The target is an HMA domain-containing protein from Methanosphaera.

Target sequence: MSEEVFIVEDMMCSACENTITKTLSNNENISNVNVDLETKEVTVEYDESKLDVEEILSSLDNVGFPATIKKKP

Starting nanobody binder, numbered sequentially along its chain: QLQLVESGGGLVQAGGSLRLSCTASGRTRTMGWFRQGPGKEREFVALINVRVDSTYYADSVKGRFTISRDNAKNTLYLQMNSLKSEDTAVYYCAAVDEYDYERKSYFYWGKGTRVTVSS

In silico complex, binder last:
């Protein structure tokens, strides 16, 4: 299991959060999704042996919420 | 720098309609409308994701307001119907610049256009 934090700049409202959460939670290789509208951060726990970050990025992009990986300090 | 210019504001009677426009100087991927009423904080009104053509609305405007975009004119619209006095506000266009941004993200804001709904 791995954890990655994504920045979703276009997430401006609670309905946007719901779309993101639903989209990611439908993936059986994702075990947890946390969405924070205030910081625009989406935290994803996933099985890295079956799902890579590019697939997560693609899923978000396909529903209109392109994301980037949060850079660590 | 992405520039946004709103127009179409004015005085309208309650129950009336008004259409706001916002022209962007460059390419955008997400555009939206926010508003600030007298003595209130700026609040979300509507959002359109241009690429997938999805729309989102604040509960207070659902069914009365419609957001749309004319890609050929690079112009965002807000059609406001069944206007109420509580819709009185300065309406701001907002946009996310298309990704040329080296993973930077920030909203660009217009100067606003004033809408006054009289009873």
């Amino acid at each position: 299991m791995s954890e990655e934090v994504f920045i979703v700049e276009d997430m401006m409202c609670s309905a946007c959060e719901n779309t993101i959460t639903k989209t990611l939670s439908n993936n059986e290789n994702i075990s947890n999704v946390n969405v924070d509208l205030e910081t625009k951060e989406v935290t994803v726990e996933y099985d890295e042996s079956k799902l890579d970050v590019e697939e997560i990025l693609s899923s978000l992009d396909n529903v209109g919420f392109p994301a980037t990986i949060k850079k660590k300090p | 720098q992405l520039q946004l210019v709103e127009s179409g504001g004015g005085l309208v009677q309650a129950g009336g309609s008004l259409r706001l426009s916002c022209t962007a100087s460059g390419r955008t991927r997400t555009m939206g409308w926010f508003r600030q009423g007298p003595g209130k904080e700026r609040e979300f009104v509507a959002l359109i994701n241009v690429r997938v053509d999805s729309t989102y609305y604040a509960d207070s405007v659902k069914g009365r307001f419609t957001i749309s975009r004319d890609n050929a004119k690079n112009t965002l619209y807000l059609q406001m119907n069944s206007l109420k006095s509580e819709d009185t506000a300065v309406y701001y266009c907002a946009a996310v610049d298309e990704y040329d941004y080296e993973r930077k993200s920030y909203f660009y804001w217009g100067k606003g256009t004033r809408v006054t709904v009289s009873s």

All structures and binding effects described here come from computed predictions, not measurements.

## Trial 1: T30K

Does the T30K variant retain, exceed or fall short of the binding of the starting design? It is predicted to fall short. The mutation replaces a small hydroxyl-bearing side chain in CDR1, the binder's first variable loop, with a long, positive one. Neither design settles into a reliable pose, so contacts cannot explain the difference. The starting design remains the current lead.

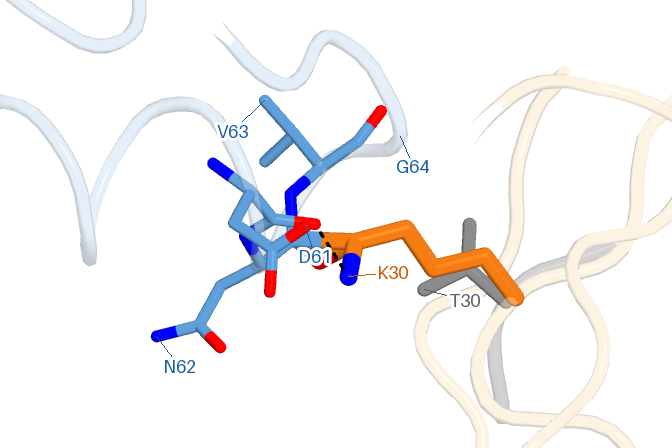
T30K near target Asp61, Asn62, Val63 and Gly64, with the old side chain gray, the new one orange and target residues blue. The close-ups each come from a single predicted structure, whose polar contacts are dashed; some don't hold up in repeat predictions, and the text doesn't count them.

## Trial 2: V52S+V96K+F107N

Does V52S+V96K+F107N sacrifice binding strength? Yes, predicted strength drops. Hydrophobic side chains in the binder's CDR2 (Val52) and CDR3 (Val96 and Phe107) become polar or charged. Such groups cost more to bury, but without a trustworthy pose the cause stays open.

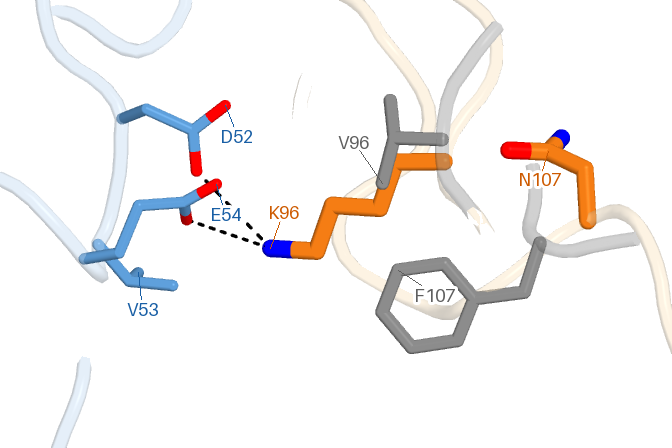
V96K and F107N, with target Asp52, Val53 and Glu54.

## Trial 3: R51K+V52I+V96D

Would you expect R51K+V52I+V96D to improve, impair or maintain binding? The prediction is that it impairs binding. The CDR2 mutations are conservative, while V96D puts an acid into CDR3. The binder's placement is again uncertain, and no single mutation can be blamed.

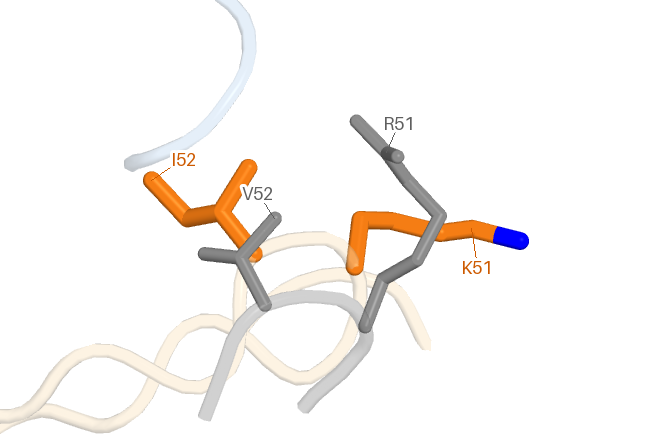
V52I and R51K, with no target residue near enough to draw.

## Trial 4: R51K+V52M

Is binding gained or reduced with R51K+V52M? It is reduced in the model. CDR2 keeps its positive charge and trades a branched valine for a flexible methionine. CDR3 is untouched, so these mild CDR2 changes are enough for a setback, though no dependable contacts show why.

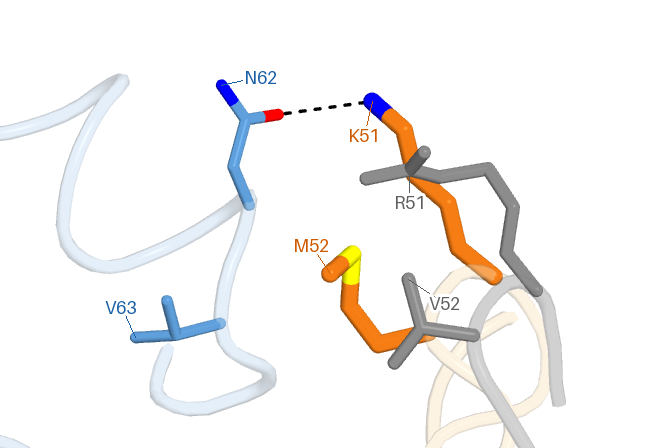
R51K+V52M, with target Asn62 and Val63.

## Trial 5: V52Y+Y99N

How does V52Y+Y99N alter the interaction between binder and target? The computed interaction is diminished. CDR2 gains an aromatic ring and CDR3 loses one, and there is still no well-defined complex to interpret. None of the mutations so far is carried forward.

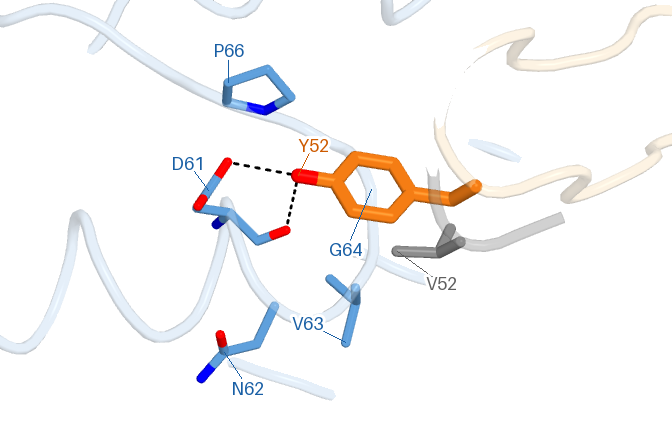
V52Y, with target Asp61, Asn62, Val63, Gly64 and Pro66.

## Trial 6: K104R+S105P+F107T

Is it true, as a colleague might think, that K104R+S105P+F107T binds more poorly than the current lead? No, it is predicted to bind far more strongly. With these CDR3 mutations the binder takes up a definite pose. Its Arg104 rests against target Ile7, its Pro105 lies against target Glu9, and its Thr107 hydrogen-bonds to that glutamate through both backbone and side chain.

Threonine offers a carboxylate the hydroxyl that phenylalanine lacks, and proline may steady the loop. The mutations arrive together, however, so none earns the credit alone. This variant becomes the current lead.

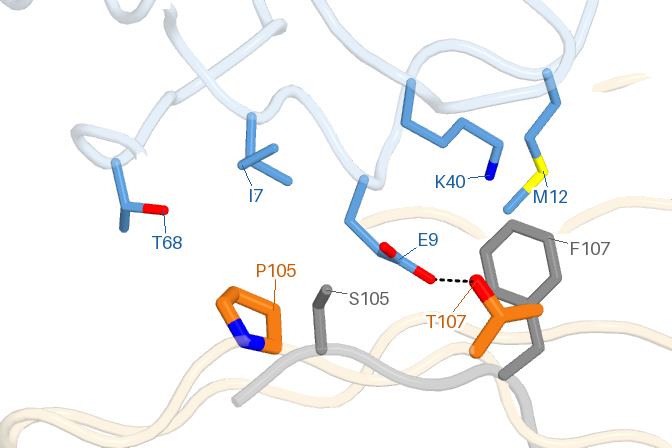
F107T and S105P, with target Ile7, Glu9, Met12, Lys40 and Thr68.

## Trial 7: T30S

Does T30S match, exceed or fall short of the current lead? Its predicted binding falls far short. Binder Thr30 hydrogen-bonds to target Asp10 and fits against Asp10 and Met12, whereas the serine variant has no reliable pose. Serine keeps the hydroxyl and lacks only a methyl group, which suggests that the methyl supplies packing or holds the hydroxyl in position.

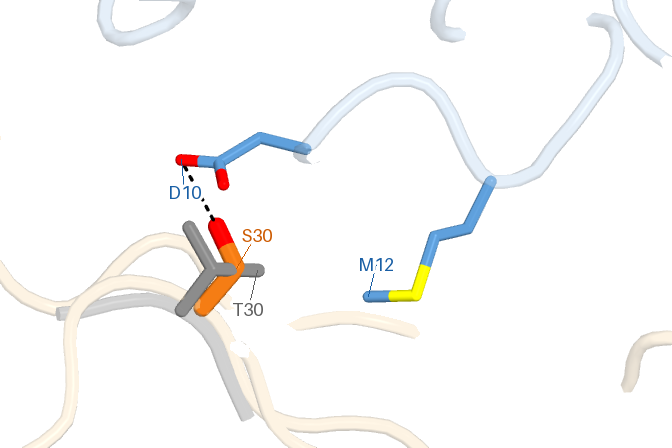
T30S, with target Asp10 and Met12.

## Trial 8: V96D+Y106K

Does V96D+Y106K cost binding strength? Yes, the predicted cost is large. Binder Val96 sits against target Glu9 and Asp10, while binder Tyr106 only grazes Glu9. After the mutations, the pose becomes uncertain. An aspartate beside two target acids would plausibly be repelled, although the lysine may also contribute.

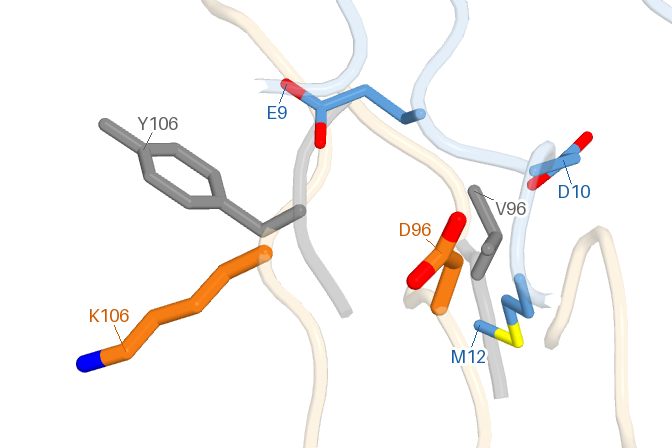
V96D+Y106K, with target Glu9, Asp10 and Met12.

## Trial 9: R104H

Is R104H likely to improve, impair or maintain binding? It is predicted to impair it severely. Binder Arg104 leans on Ile7 in a target strand, and with histidine the complex is no longer well defined. Histidine is shorter and mostly neutral, so reach or charge may matter near the target's acidic loop. The lysine-bearing starting design also lacks a clear pose, so charge here is no guarantee.

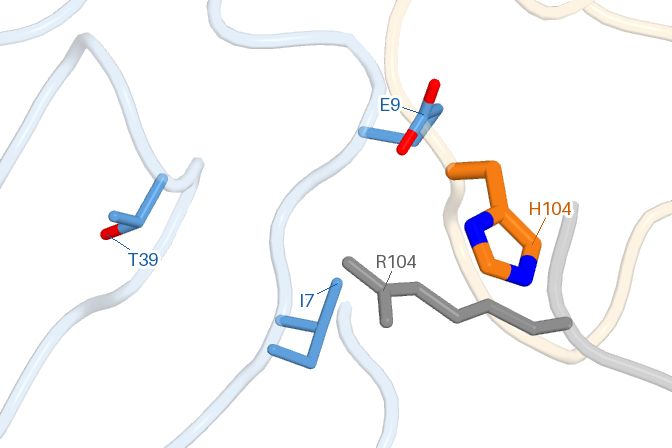
R104H, with target Ile7, Glu9 and Thr39.

## Trial 10: T30L

Is binding gained or reduced with T30L? Predicted binding is reduced. Leucine preserves threonine's packing against target Asp10 and Met12 but cannot make its hydrogen bond to Asp10. Elsewhere, binder Tyr56 loses contact with target Cys13 and Cys16, along with its hydrogen bond to Thr19, perhaps because the larger residue shifts the binder. Taken with the serine result, this suggests that the site suits threonine's combination of a hydroxyl and a compact branch.

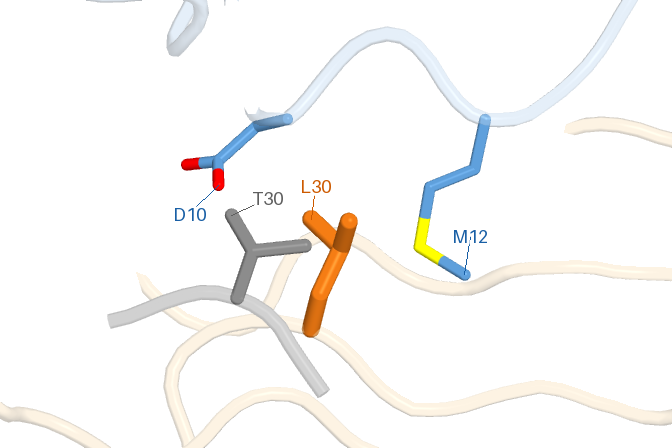
T30L, with target Asp10 and Met12.

## Trial 11: P105H+T107Y

What does P105H+T107Y do to the interaction? The modelled interaction weakens. Binder His105 only brushes target Glu9, where proline packs against it. Binder Tyr107 replaces threonine's hydrogen bonds to Glu9 with bonds to the Glu9 backbone and target Lys40, and touches both residues as well as Met12. Meanwhile, binder Val96 loses its contact with Glu9.

The wider reach may not make up for a looser fit around that glutamate, though the two mutations cannot be separated here.

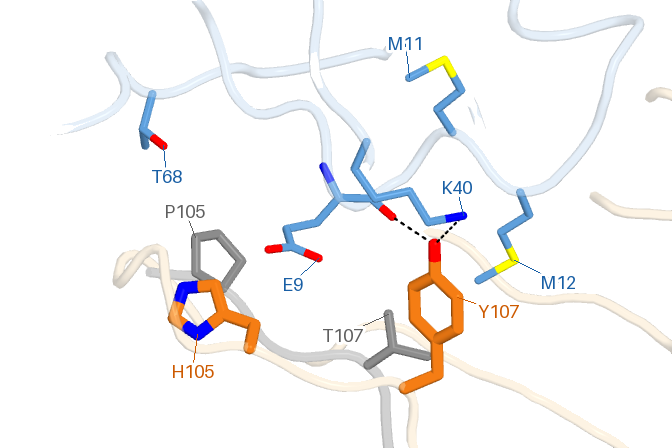
P105H+T107Y, with target Glu9, Met11, Met12, Lys40 and Thr68.

## Trial 12: V96I

A colleague suspects that V96I binds more poorly than the current lead; would you agree? Yes, the prediction is for weaker binding. Isoleucine keeps valine's contacts with target Glu9 and Asp10 and also reaches Met12. These contacts do not explain the decline, a reminder that touching more of the target need not help. The current lead keeps valine.

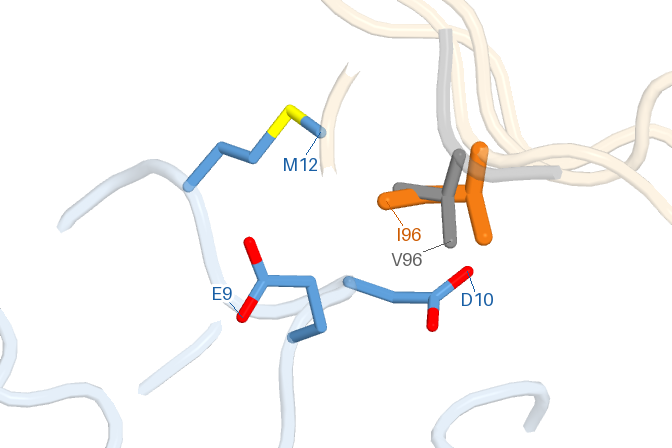
V96I, with target Glu9, Asp10 and Met12.

## Trial 13: Y56M+V96K+P105H

Does Y56M+V96K+P105H retain, exceed or fall short of the current lead's binding? It falls far short in the prediction. Binder Tyr56, at the edge of CDR2, covers target Cys13, Ala15, Cys16 and Phe65 and hydrogen-bonds to Thr19 in a target helix. Methionine has neither its ring nor its hydroxyl.

The other mutations replace binder Val96 and Pro105, which both lie against target Glu9. With two parts of the interface disturbed at once, no dependable pose remains, and the blame cannot be divided.

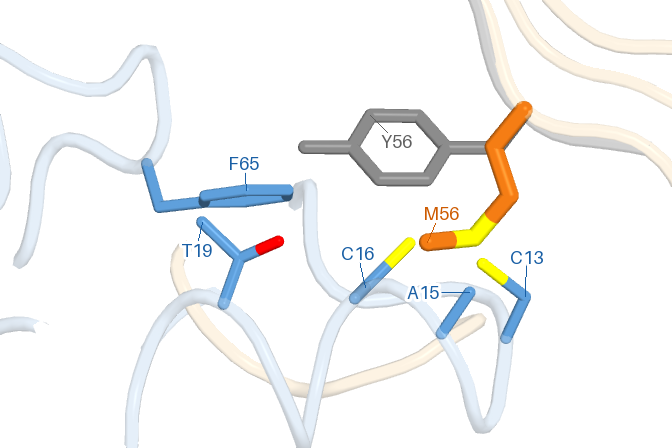
Y56M, with target Cys13, Ala15, Cys16, Thr19 and Phe65.

## Trial 14: N49L

Does N49L sacrifice binding strength? No, predicted strength improves. In CDR2, binder Asn49 touches target Gly64 and hydrogen-bonds to its backbone. Leucine gives up that bond but nestles against both Gly64 and Phe65, and binder Thr107 gains a contact with target Met12.

Nonpolar packing beside an aromatic ring appears to be worth more here than a hydrogen bond that water could also supply. N49L joins the current lead.

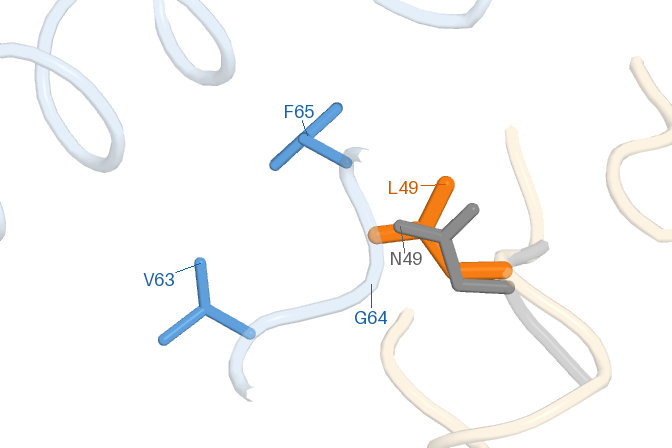
N49L, with target Val63, Gly64 and Phe65.

## Trial 15: Y99S+T107F

Should Y99S+T107F improve, impair or maintain binding? It is expected to impair it. Binder Tyr99 rests on target Thr68, whereas the small serine finds no lasting partner. Binder Phe107 touches target Glu9 and Met12 but cannot form threonine's hydrogen bond to Glu9. Either loss could account for the result, and the current lead stays as it is.

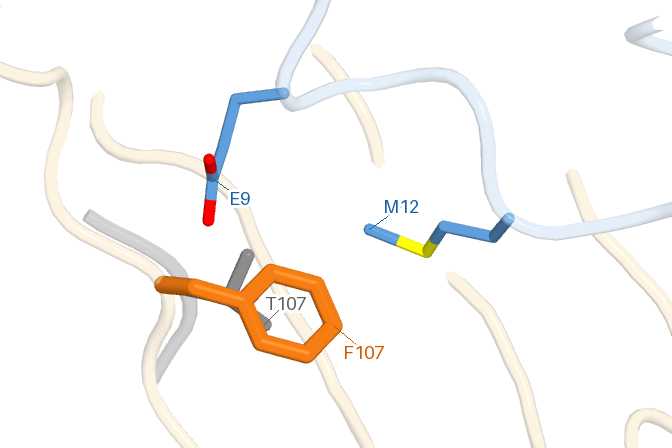
T107F, with target Glu9 and Met12.

## Trial 16: S54R+V96I

Is binding gained or reduced with S54R+V96I? It is gained, by a large predicted margin. In CDR2, binder Ser54 has no stable target contact, and arginine only skims target Val63. Binder Ile96 again adds target Met12 to its contacts with Glu9 and Asp10. Elsewhere, binder Arg103 gains hydrogen bonds from its own backbone to target Thr68 and to the backbone of target Ile69, while binder Arg29 loses packing against Asp10.

Recall that V96I alone is unfavorable before Leu49 is present. The difference may come from Arg54, perhaps through attraction to an acidic target, or from isoleucine fitting better in its new surroundings. Both mutations enter the current lead.

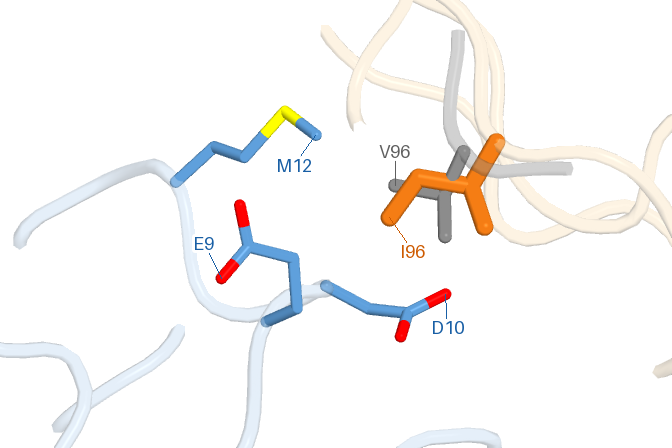
V96I, with target Glu9, Asp10 and Met12.

## Trial 17: R29M+I96K

How does R29M+I96K change the interaction? The computed interaction is greatly diminished. In CDR1, binder Arg29 forms a salt bridge with target Asp10 and lies against Pro66, and neutral methionine cannot replace that bridge. Lysine removes the branched surface that binder Ile96 presents to target Glu9, Asp10 and Met12. The variant has no reliable pose, suggesting that a positive charge near these acids is no substitute for a precise fit.

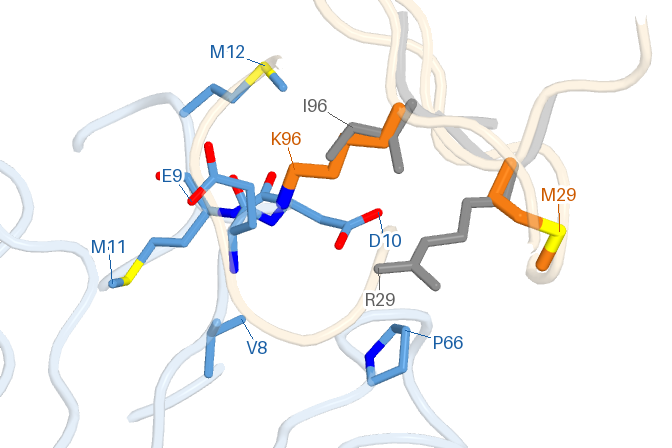
R29M+I96K, with target Glu9, Asp10, Met12 and Pro66 among the residues drawn.

## Trial 18: R29Y+R103H

Is it true, as a colleague suggests, that R29Y+R103H binds more poorly than the current lead? Yes, far more poorly, according to the model. Binder Tyr29 loses arginine's salt bridge and makes only glancing contact with target Asp10 and Pro66. Binder His103 just brushes target Thr68, where arginine hydrogen-bonds to Thr68 and Ile69 and lies along Lys71. Binder Arg51 also loses its hydrogen bond to the backbone of target Asp61. Both rings seem poor replacements for a long, charged side chain, though neither is tested alone.

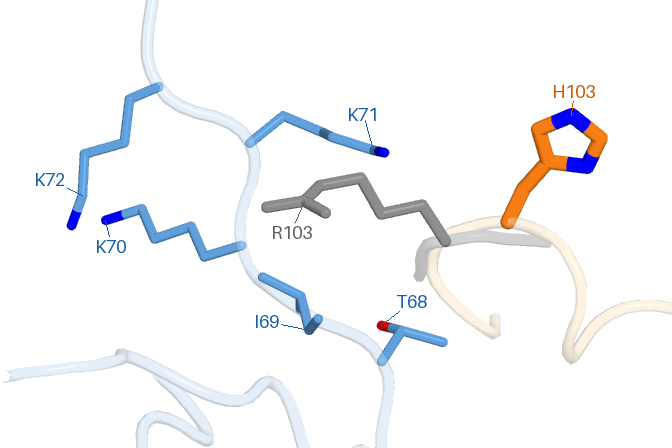
R103H, with target Thr68, Ile69, Lys70, Lys71 and Lys72.

## Trial 19: L49N+R51K

Does L49N+R51K retain, exceed or fall short of the current lead's binding? It is predicted to fall far short. L49N undoes the favorable leucine against target Gly64 and Phe65. R51K replaces an arginine that holds target Asp61 through packing, a salt bridge and a hydrogen bond to its backbone. The pose becomes uncertain. Lysine keeps the charge but may miss arginine's bonding geometry, although its share of the loss is unknown.

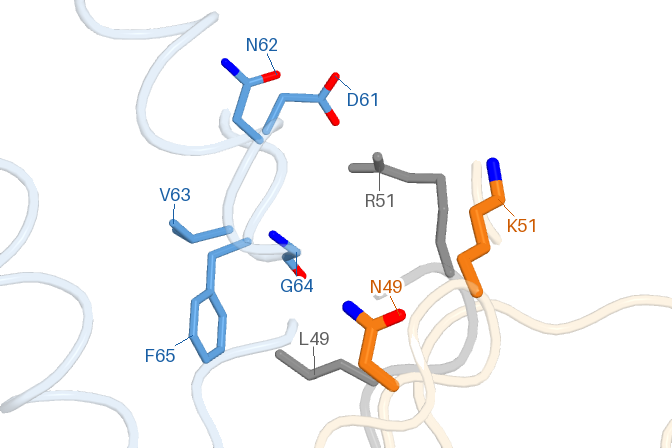
L49N+R51K, with target Asp61, Asn62, Val63, Gly64 and Phe65.

## What the target asks of a binder

The best design overall comes from trial 16. It carries N49L+S54R+V96I+K104R+S105P+F107T, has a confidently modelled interface and is predicted to bind far better than the starting design.

Final sequence: QLQLVESGGGLVQAGGSLRLSCTASGRTRTMGWFRQGPGKEREFVALILVRVDRTYYADSVKGRFTISRDNAKNTLYLQMNSLKSEDTAVYYCAAIDEYDYERRPYTYWGKGTRVTVSS

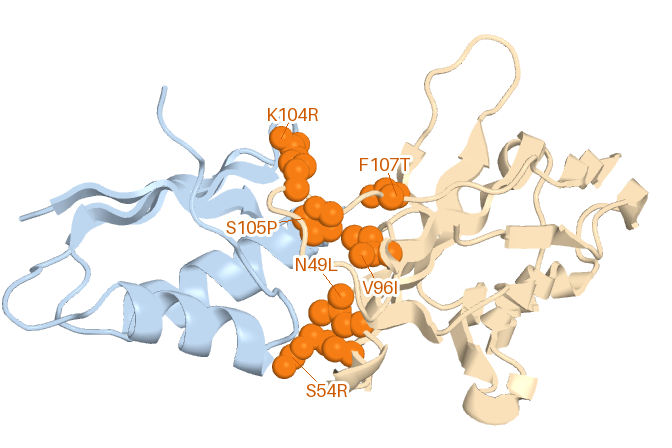
The final complex, with the target pale blue, the binder pale orange and side chains that differ from the start as orange spheres.

The predictions favor a close fit around the target loop bearing Glu9, Asp10 and Met12. The binder meets Asp10 with a salt bridge from Arg29 and a hydrogen bond from Thr30, and meets Glu9 in the same way with Arg104 and Thr107. Binder Pro105 and a branched hydrophobic residue at position 96 supply packing, while framework residues Phe34 and Leu47 lie against target Met12.

Beyond that loop, the models favor binder Tyr56, with its ring and hydroxyl, beside the target's cysteines and Thr19, and nonpolar Leu49 and Val52 around target Gly64. Long, hydrogen-bonding arginines suit binder position 51, facing target Asp61, and position 103, facing target Thr68 and Ile69. Binder Arg54 belongs to the favored combination, though its role is unclear.

The predictions argue against serine or leucine at binder position 30, histidine at 104 and asparagine at 49. Charged residues at 96, aromatic rings at 107, histidine at 105 and replacements for Arg29, Arg51, Tyr56 or Arg103 also look best avoided, though that evidence comes only from combined mutations.